Designing a minibinder against epoxyqueuosine reductase QueH

The target is QueH from a Deltaproteobacteria bacterium: MKILLHICCAPCSTYPVELLVEKGYEVVGFFYNPNIYPGEELIKREEEARRFFELKGLPFFSDLSDVELWYRLTNKLKDRREGDIRCNVCFAMRLDRAAREARRLGIELFTTTLTVAPMKSSKKIFRIGNIIARKYGLTFLMEDFKKKDGFKKSCIISKEFNMYRQDYCGCEYSLMERGRRRGGD

The starting binder is: QKFEDLSEEDQRFLKLLIIAMGGNAESPEDLRKNLEKYARKLYKLASKNYGFGNKISFKSLKKVFKEINQ

Nothing here is measured experimentally; all structures and effects on binding are computational predictions.

Round 1. The mutations are A20R/L45V/I56F. In the binder, Ala20 packs against target Asn88 and Val89, Leu45 rests on target Arg80 and Ile85, and Ile56 has no stable contact. The predicted interaction loses a great deal of strength against the starting sequence, which remains the parent. The variant cannot be placed reliably on the target. A long, charged arginine may not fit where alanine sits, but any of the mutations could be responsible.

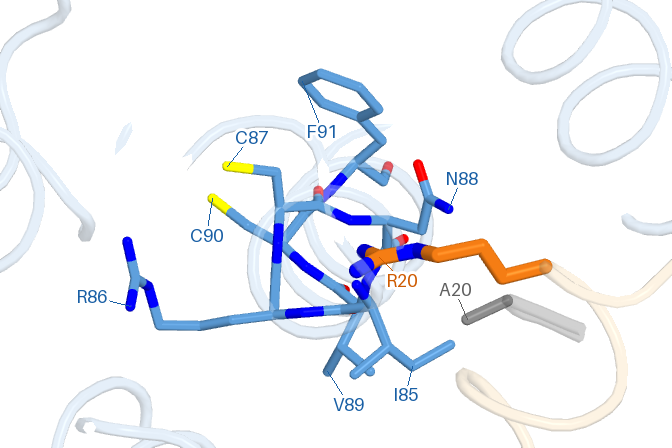
A20R overlaid on the earlier pose near target Ile85, Asn88 and Val89, with the old side chain gray, the new one orange and target residues blue. Here and below, any dashes link polar atoms that lie close in one sampled model; some don't hold up in repeat predictions, and the text doesn't count them.

Round 2. N49E changes an asparagine in the binder's second helix that only grazes target Lys76. Its predicted effect is to improve binding greatly, and the variant becomes the parent sequence. Glu49 packs against Lys76, where a negative charge plausibly suits the positive lysine. The pose also shifts: binder Arg12 gains a salt bridge to target Asp66, while binder Leu17 leaves target Ile85. The benefit may therefore come partly from the new seating.

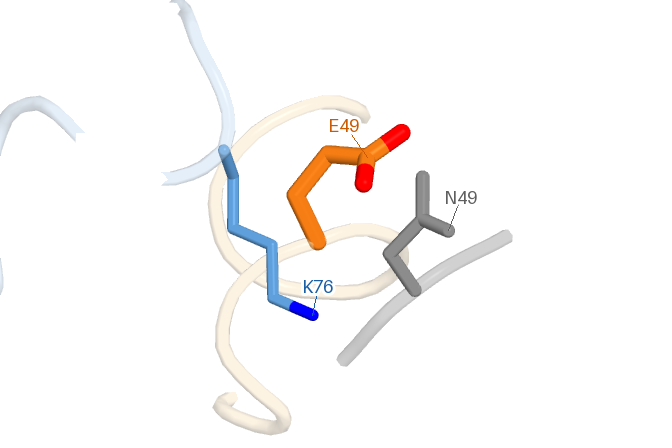
N49E beside target Lys76, with the old binder overlaid on the new pose.

Round 3. F13I replaces a ring on the binder's first helix that lies against target Arg72 and Leu73. Owing to this mutation, the modelled complex strengthens, and Ile13 is carried forward. It packs on target Leu69 and Leu73, and binder Leu45 makes contact with target Ile85. An aliphatic side chain seems to fit these leucines better than a broad aromatic ring.

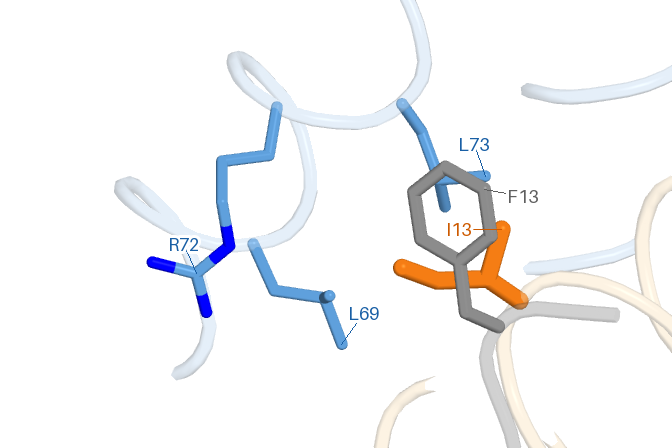
F13I with target Leu69, Arg72 and Leu73.

Round 4. Next comes E9S/M21Y/Y50H. Binder Glu9 forms a salt bridge with target Arg72, and binder Met21 packs on target Ile85. Binder Tyr50 lies against target Leu73 and Lys76 and hydrogen-bonds to the Leu73 backbone. Introducing the set is predicted to lower binding, so the parent stays. Ser9 hydrogen-bonds to Arg72 and Tyr21 still touches Ile85, but His50 keeps only the Leu73 packing. The shorter reach of histidine is a plausible cause, though it is not isolated.

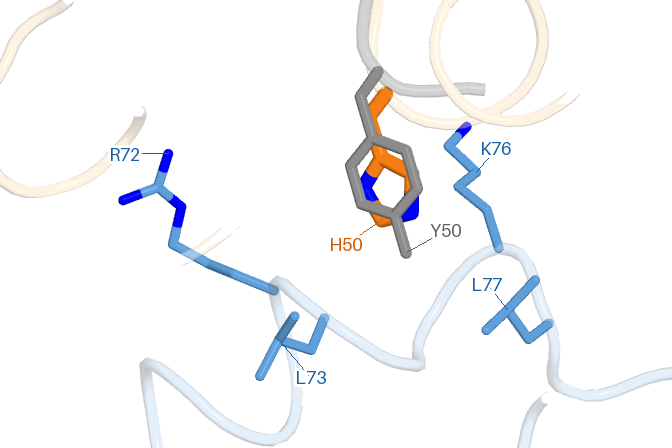
Y50H with target Arg72, Leu73, Lys76 and Leu77.

Round 5. The mutations are L16Y/G23M/K59E. Binder Leu16 packs on target Ala92, Met93 and Asp96, binder Gly23 skims the target around Asn88, Arg127 and Ile128, and binder Lys59 has no lasting contact. Together they give a predicted affinity that is conserved, and the parent is retained. Tyr16 adds packing on target Leu73 and a hydrogen bond to Asp96, while Met23 settles against Asn88, Arg127 and Ile128. However, binder Ala20 and Asn24 lose hydrogen bonds to Asn88, so gains and losses may cancel.

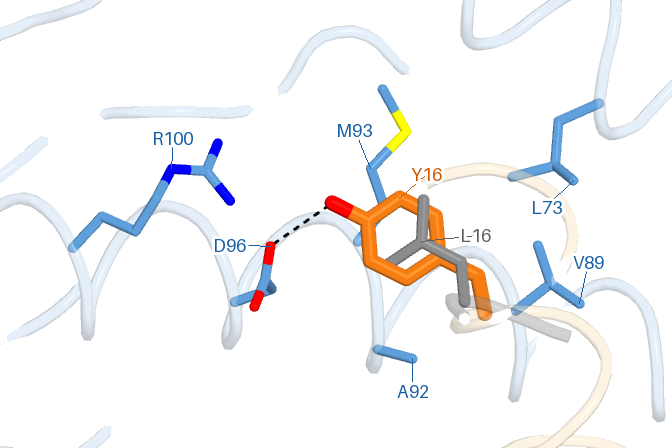
L16Y with target Leu73, Ala92, Met93 and Asp96.

Round 6. N24I replaces a binder asparagine that hydrogen-bonds to target Asn88. The modelled complex suggests that binding hardly changes, and the parent stands. Ile24 packs on target Ile85, and the backbone of binder Gly23 now bonds to Asn88, which may make up for the lost side-chain bond.

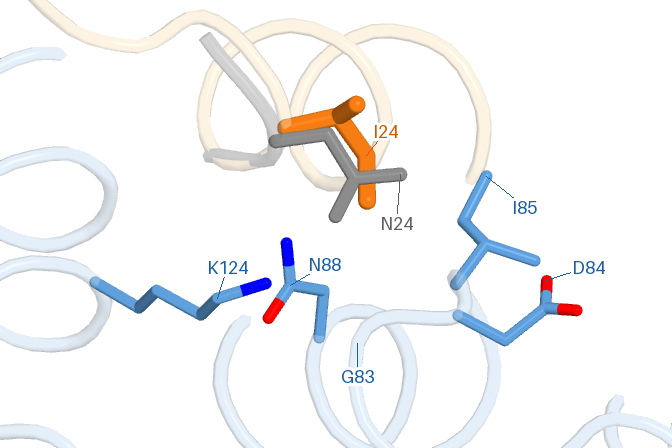
N24I with target Ile85, Asn88 and Lys124.

Round 7. In E9P/A20G/A25L, the binder residues changed are Glu9, paired with target Arg72; Ala20, packed on target Ile85, Asn88 and Val89; and Ala25, whose backbone bonds to target Arg127. The predicted interaction keeps the strength of the parent sequence, which stays in place. Pro9 only brushes Arg72, Gly20 loses the packing but keeps a backbone bond to Asn88, and Leu25 keeps the bond to Arg127. The Glu9 salt bridge thus looks dispensable, although a new hydrogen bond from binder Asn24 to target Lys124 may compensate.

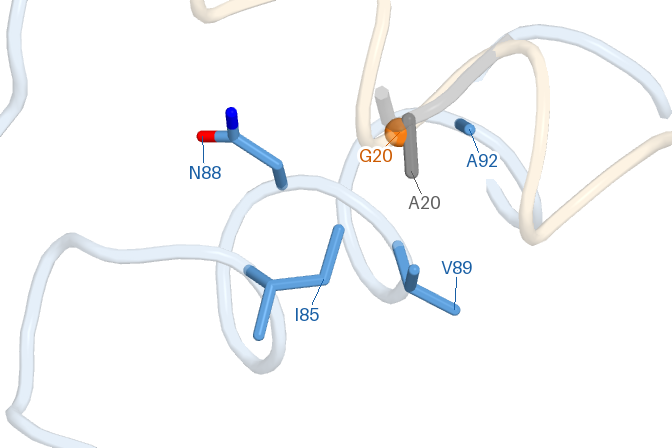
A20G with target Ile85, Asn88, Val89 and Ala92.

Round 8. I13M changes the binder isoleucine resting on target Leu69 and Leu73. It does essentially nothing to predicted binding, so Ile13 is kept. Met13 touches both leucines and also target Arg72. The site appears to accept either a branched or a straight hydrophobic chain.

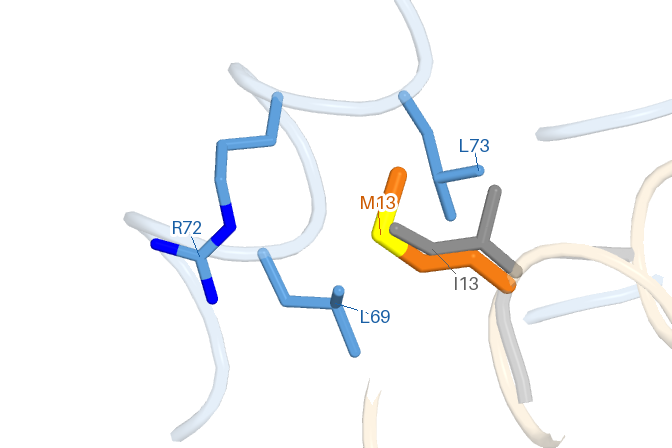
I13M with target Leu69, Arg72 and Leu73.

Round 9. The mutations are R12M/A25Y/Y50D. Binder Arg12 pairs with target Asp66, packs on target Leu69 and lies near the like charge of target Arg100. Binder Ala25 bonds through its backbone to target Arg127, and binder Tyr50 covers target Leu73 and Lys76. Owing to these changes, the modelled complex weakens sharply, and the parent is unchanged. No dependable pose emerges. Removing both a salt bridge and an aromatic contact could explain this, but their effects cannot be separated from that of Tyr25.

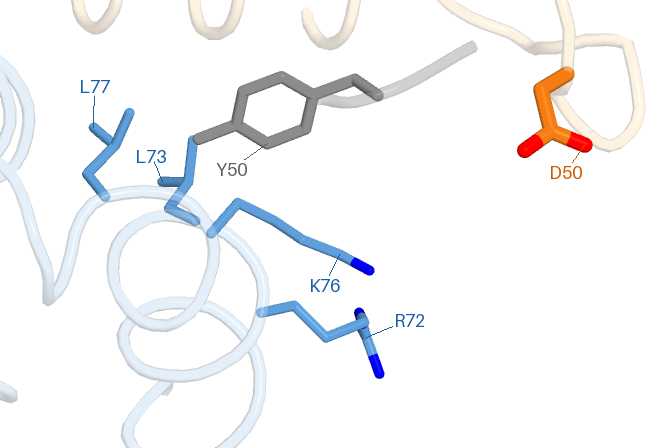
Y50D overlaid on the earlier pose near target Arg72, Leu73 and Lys76.

Round 10. E26S alters a binder loop residue whose backbone hydrogen-bonds to target Lys123 and Arg127. Introducing it is expected to leave binding intact, and the parent keeps Glu26. Ser26 retains only the bond to Arg127. Because these are backbone contacts, the side chain probably matters little.

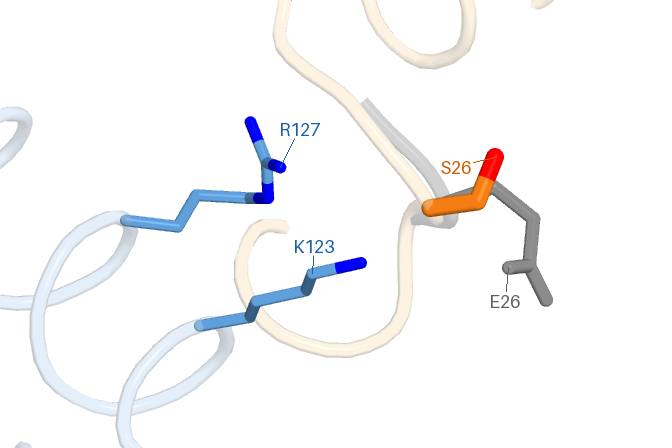
E26S with target Lys123 and Arg127.

Round 11. E67A falls in the binder's third helix, where Glu67 makes a backbone hydrogen bond to target Arg134. The mutation gives a computed affinity much like that of the parent, which is retained. Ala67 has no consistent contact, suggesting that the bond contributes little.

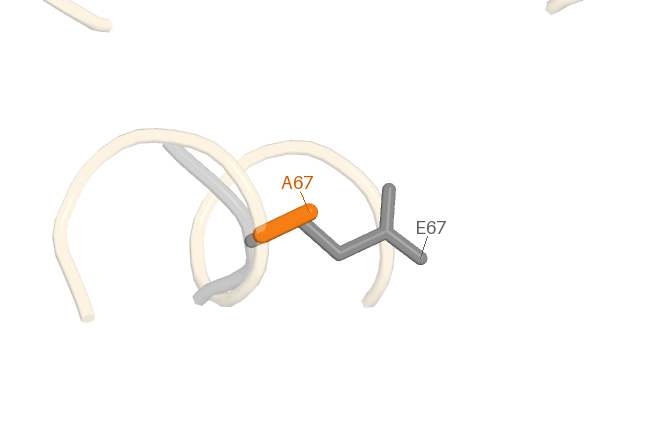
E67A, with no target residue near enough to be drawn.

Round 12. The mutations are L16Y/G23M/N34I. Binder Leu16 sits on target Ala92, Met93 and Asp96, binder Gly23 lightly touches the target around Arg127 and Ile128, and binder Asn34 has no stable contact. The modelled complex suggests tighter binding, and all three mutations enter the parent sequence. Tyr16 again reaches target Leu73 and hydrogen-bonds to Asp96. Met23 packs on target Asn88, Lys124, Arg127 and Ile128, and binder Lys15 gains a salt bridge to Asp96. The larger side chains probably fill the interface better. Yet the same pair was neutral in round 5, and neither Ile34 here nor Glu59 there contacts the target steadily, so the contacts do not fully explain the difference.

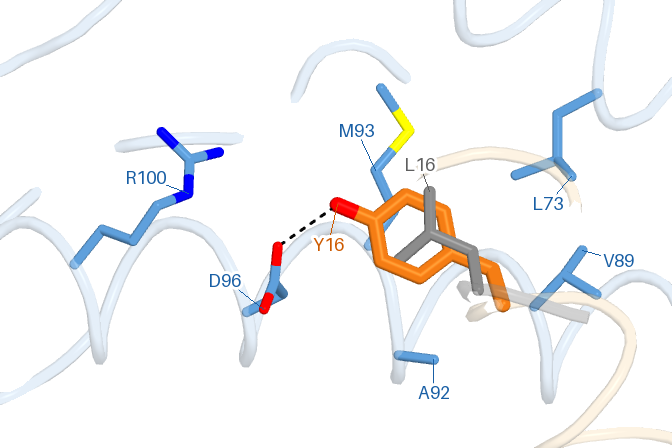
L16Y with target Leu73, Ala92, Met93 and Asp96.

Round 13. Y16L/M23G/E36D changes binder Tyr16, bonded to target Asp96; binder Met23, packed around target Arg127 and Ile128; and binder Glu36, which has no regular contact. The predicted interaction loses strength against the parent sequence, which stays. Leu16 touches only target Ala92 and Met93, Gly23 makes glancing contact, and the salt bridge from binder Lys15 to Asp96 disappears. This supports Tyr16 and Met23 as a pair, without showing which matters more or excluding an effect of Asp36.

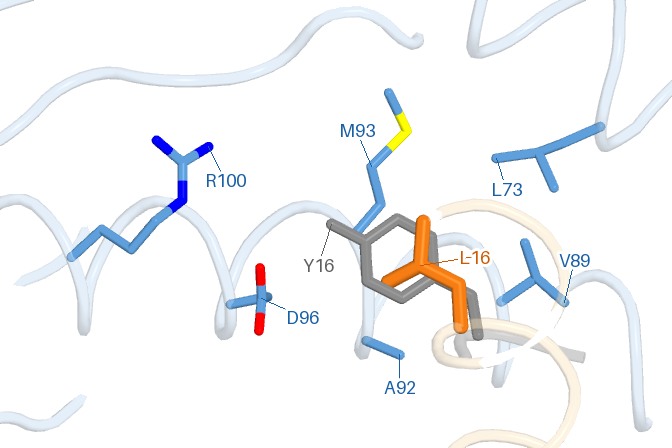
Y16L with target Leu73, Ala92, Met93 and Asp96.

Round 14. M23W replaces the binder methionine lying among target Asn88, Lys124, Arg127 and Ile128. Its predicted effect is to reduce binding severely, so Met23 remains. Trp23 contacts only Arg127, by packing and a backbone hydrogen bond, while binder Gly22 and Pro28 lose their contacts with that arginine. The rigid indole is probably too bulky for a space that a flexible methionine can enter.

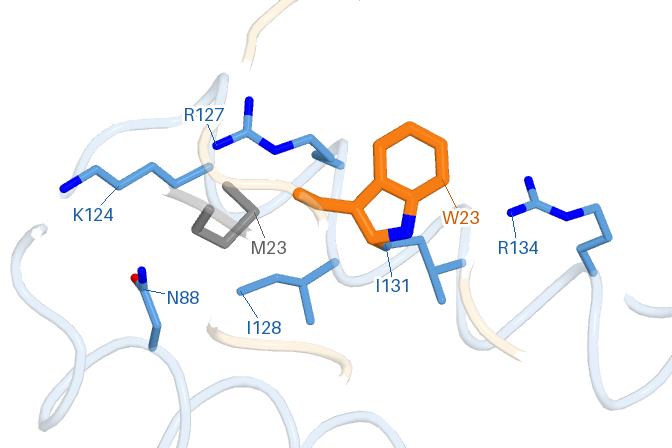
M23W with target Asn88, Lys124, Arg127 and Ile128.

Round 15. R12W replaces the binder arginine that pairs with target Asp66 and sits close to target Arg100. Owing to this mutation, the modelled complex weakens, and Arg12 is kept. Trp12 packs on target Leu69 and Arg100 but cannot form the salt bridge. That charge pair seems worth more than the added packing and relief from repulsion combined.

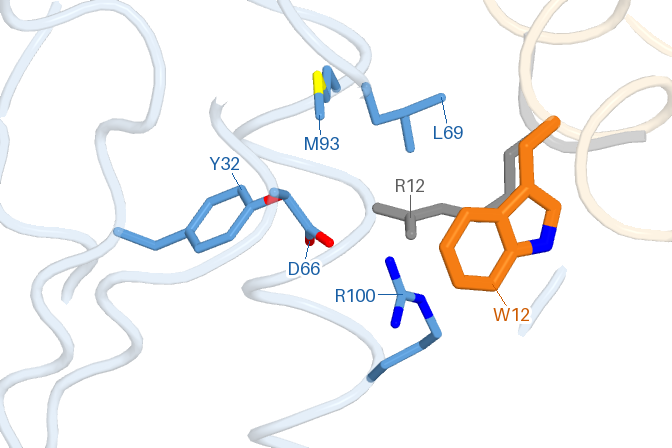
R12W with target Asp66, Leu69 and Arg100.

Round 16. The mutations are A20L/L31F/I68V. Binder Ala20 packs on target Ile85, Asn88 and Val89, binder Leu31 grazes target Arg127, and the backbone of binder Ile68 bonds to target Arg134. Introducing the set is predicted to lower binding greatly, and the parent holds. The variant finds no convincing pose. As in round 1, position 20 has grown, whereas glycine was tolerated. Crowding is a reasonable inference, though each of these variants carries other mutations.

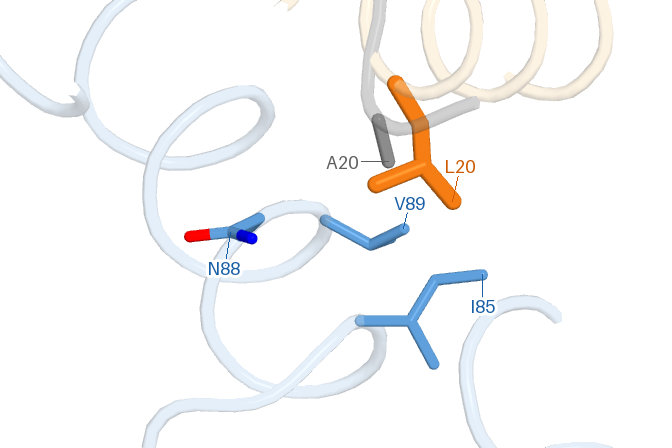
A20L with target Ile85, Asn88 and Val89.

Round 17. E26R reverses the charge of a binder residue that now makes only slight contact with target Lys123 and Arg127. It gives a predicted affinity that is conserved, and Glu26 stays. Arg26 is equally peripheral, which probably explains why these positive neighbours tolerate it.

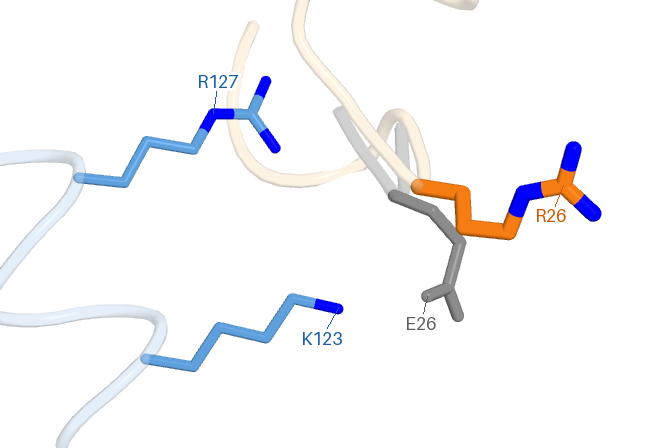
E26R with target Lys123 and Arg127.

The best design overall comes from round 12. It carries F13I/L16Y/G23M/N34I/N49E, has a confidently modelled interface and is predicted to bind far better than the starting binder.

Its sequence is: QKFEDLSEEDQRILKYLIIAMGMNAESPEDLRKILEKYARKLYKLASKEYGFGNKISFKSLKKVFKEINQ

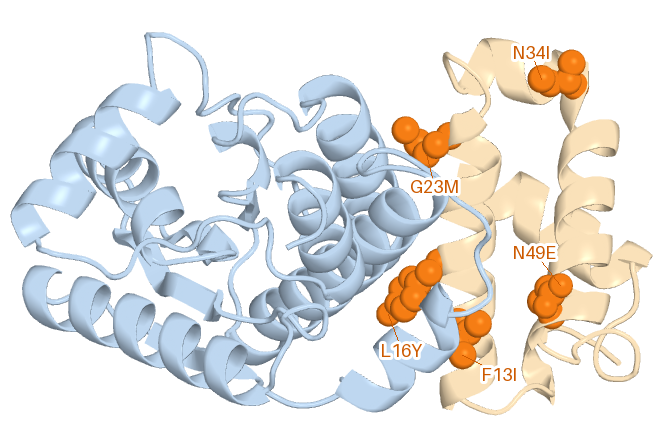
The final complex, with the target pale blue, the binder pale orange and side chains that differ from the start shown as orange spheres.

Against QueH, the predictions favor a binder whose first helix carries most of the interface. Position 12 prefers arginine, paired with target Asp66, and position 13 prefers isoleucine or methionine beside target Leu69. Tyr16, bonded to target Asp96, and Met23, against target Arg127 and Ile128, are favored together, while binder Ile19 supplies hydrophobic packing on target Ala92, Ile128 and Ile131. Position 20 appears to need a small side chain facing target Asn88 and Val89. On the binder's second helix, glutamate is favored at 49 beside target Lys76, as is, less certainly, tyrosine at 50 over target Leu73. Binder positions 24, 26 and 67 tolerate the changes tried. The predictions argue against tryptophan at 12 or 23 and, on evidence from combined mutations only, against enlarging position 20 or shortening position 50.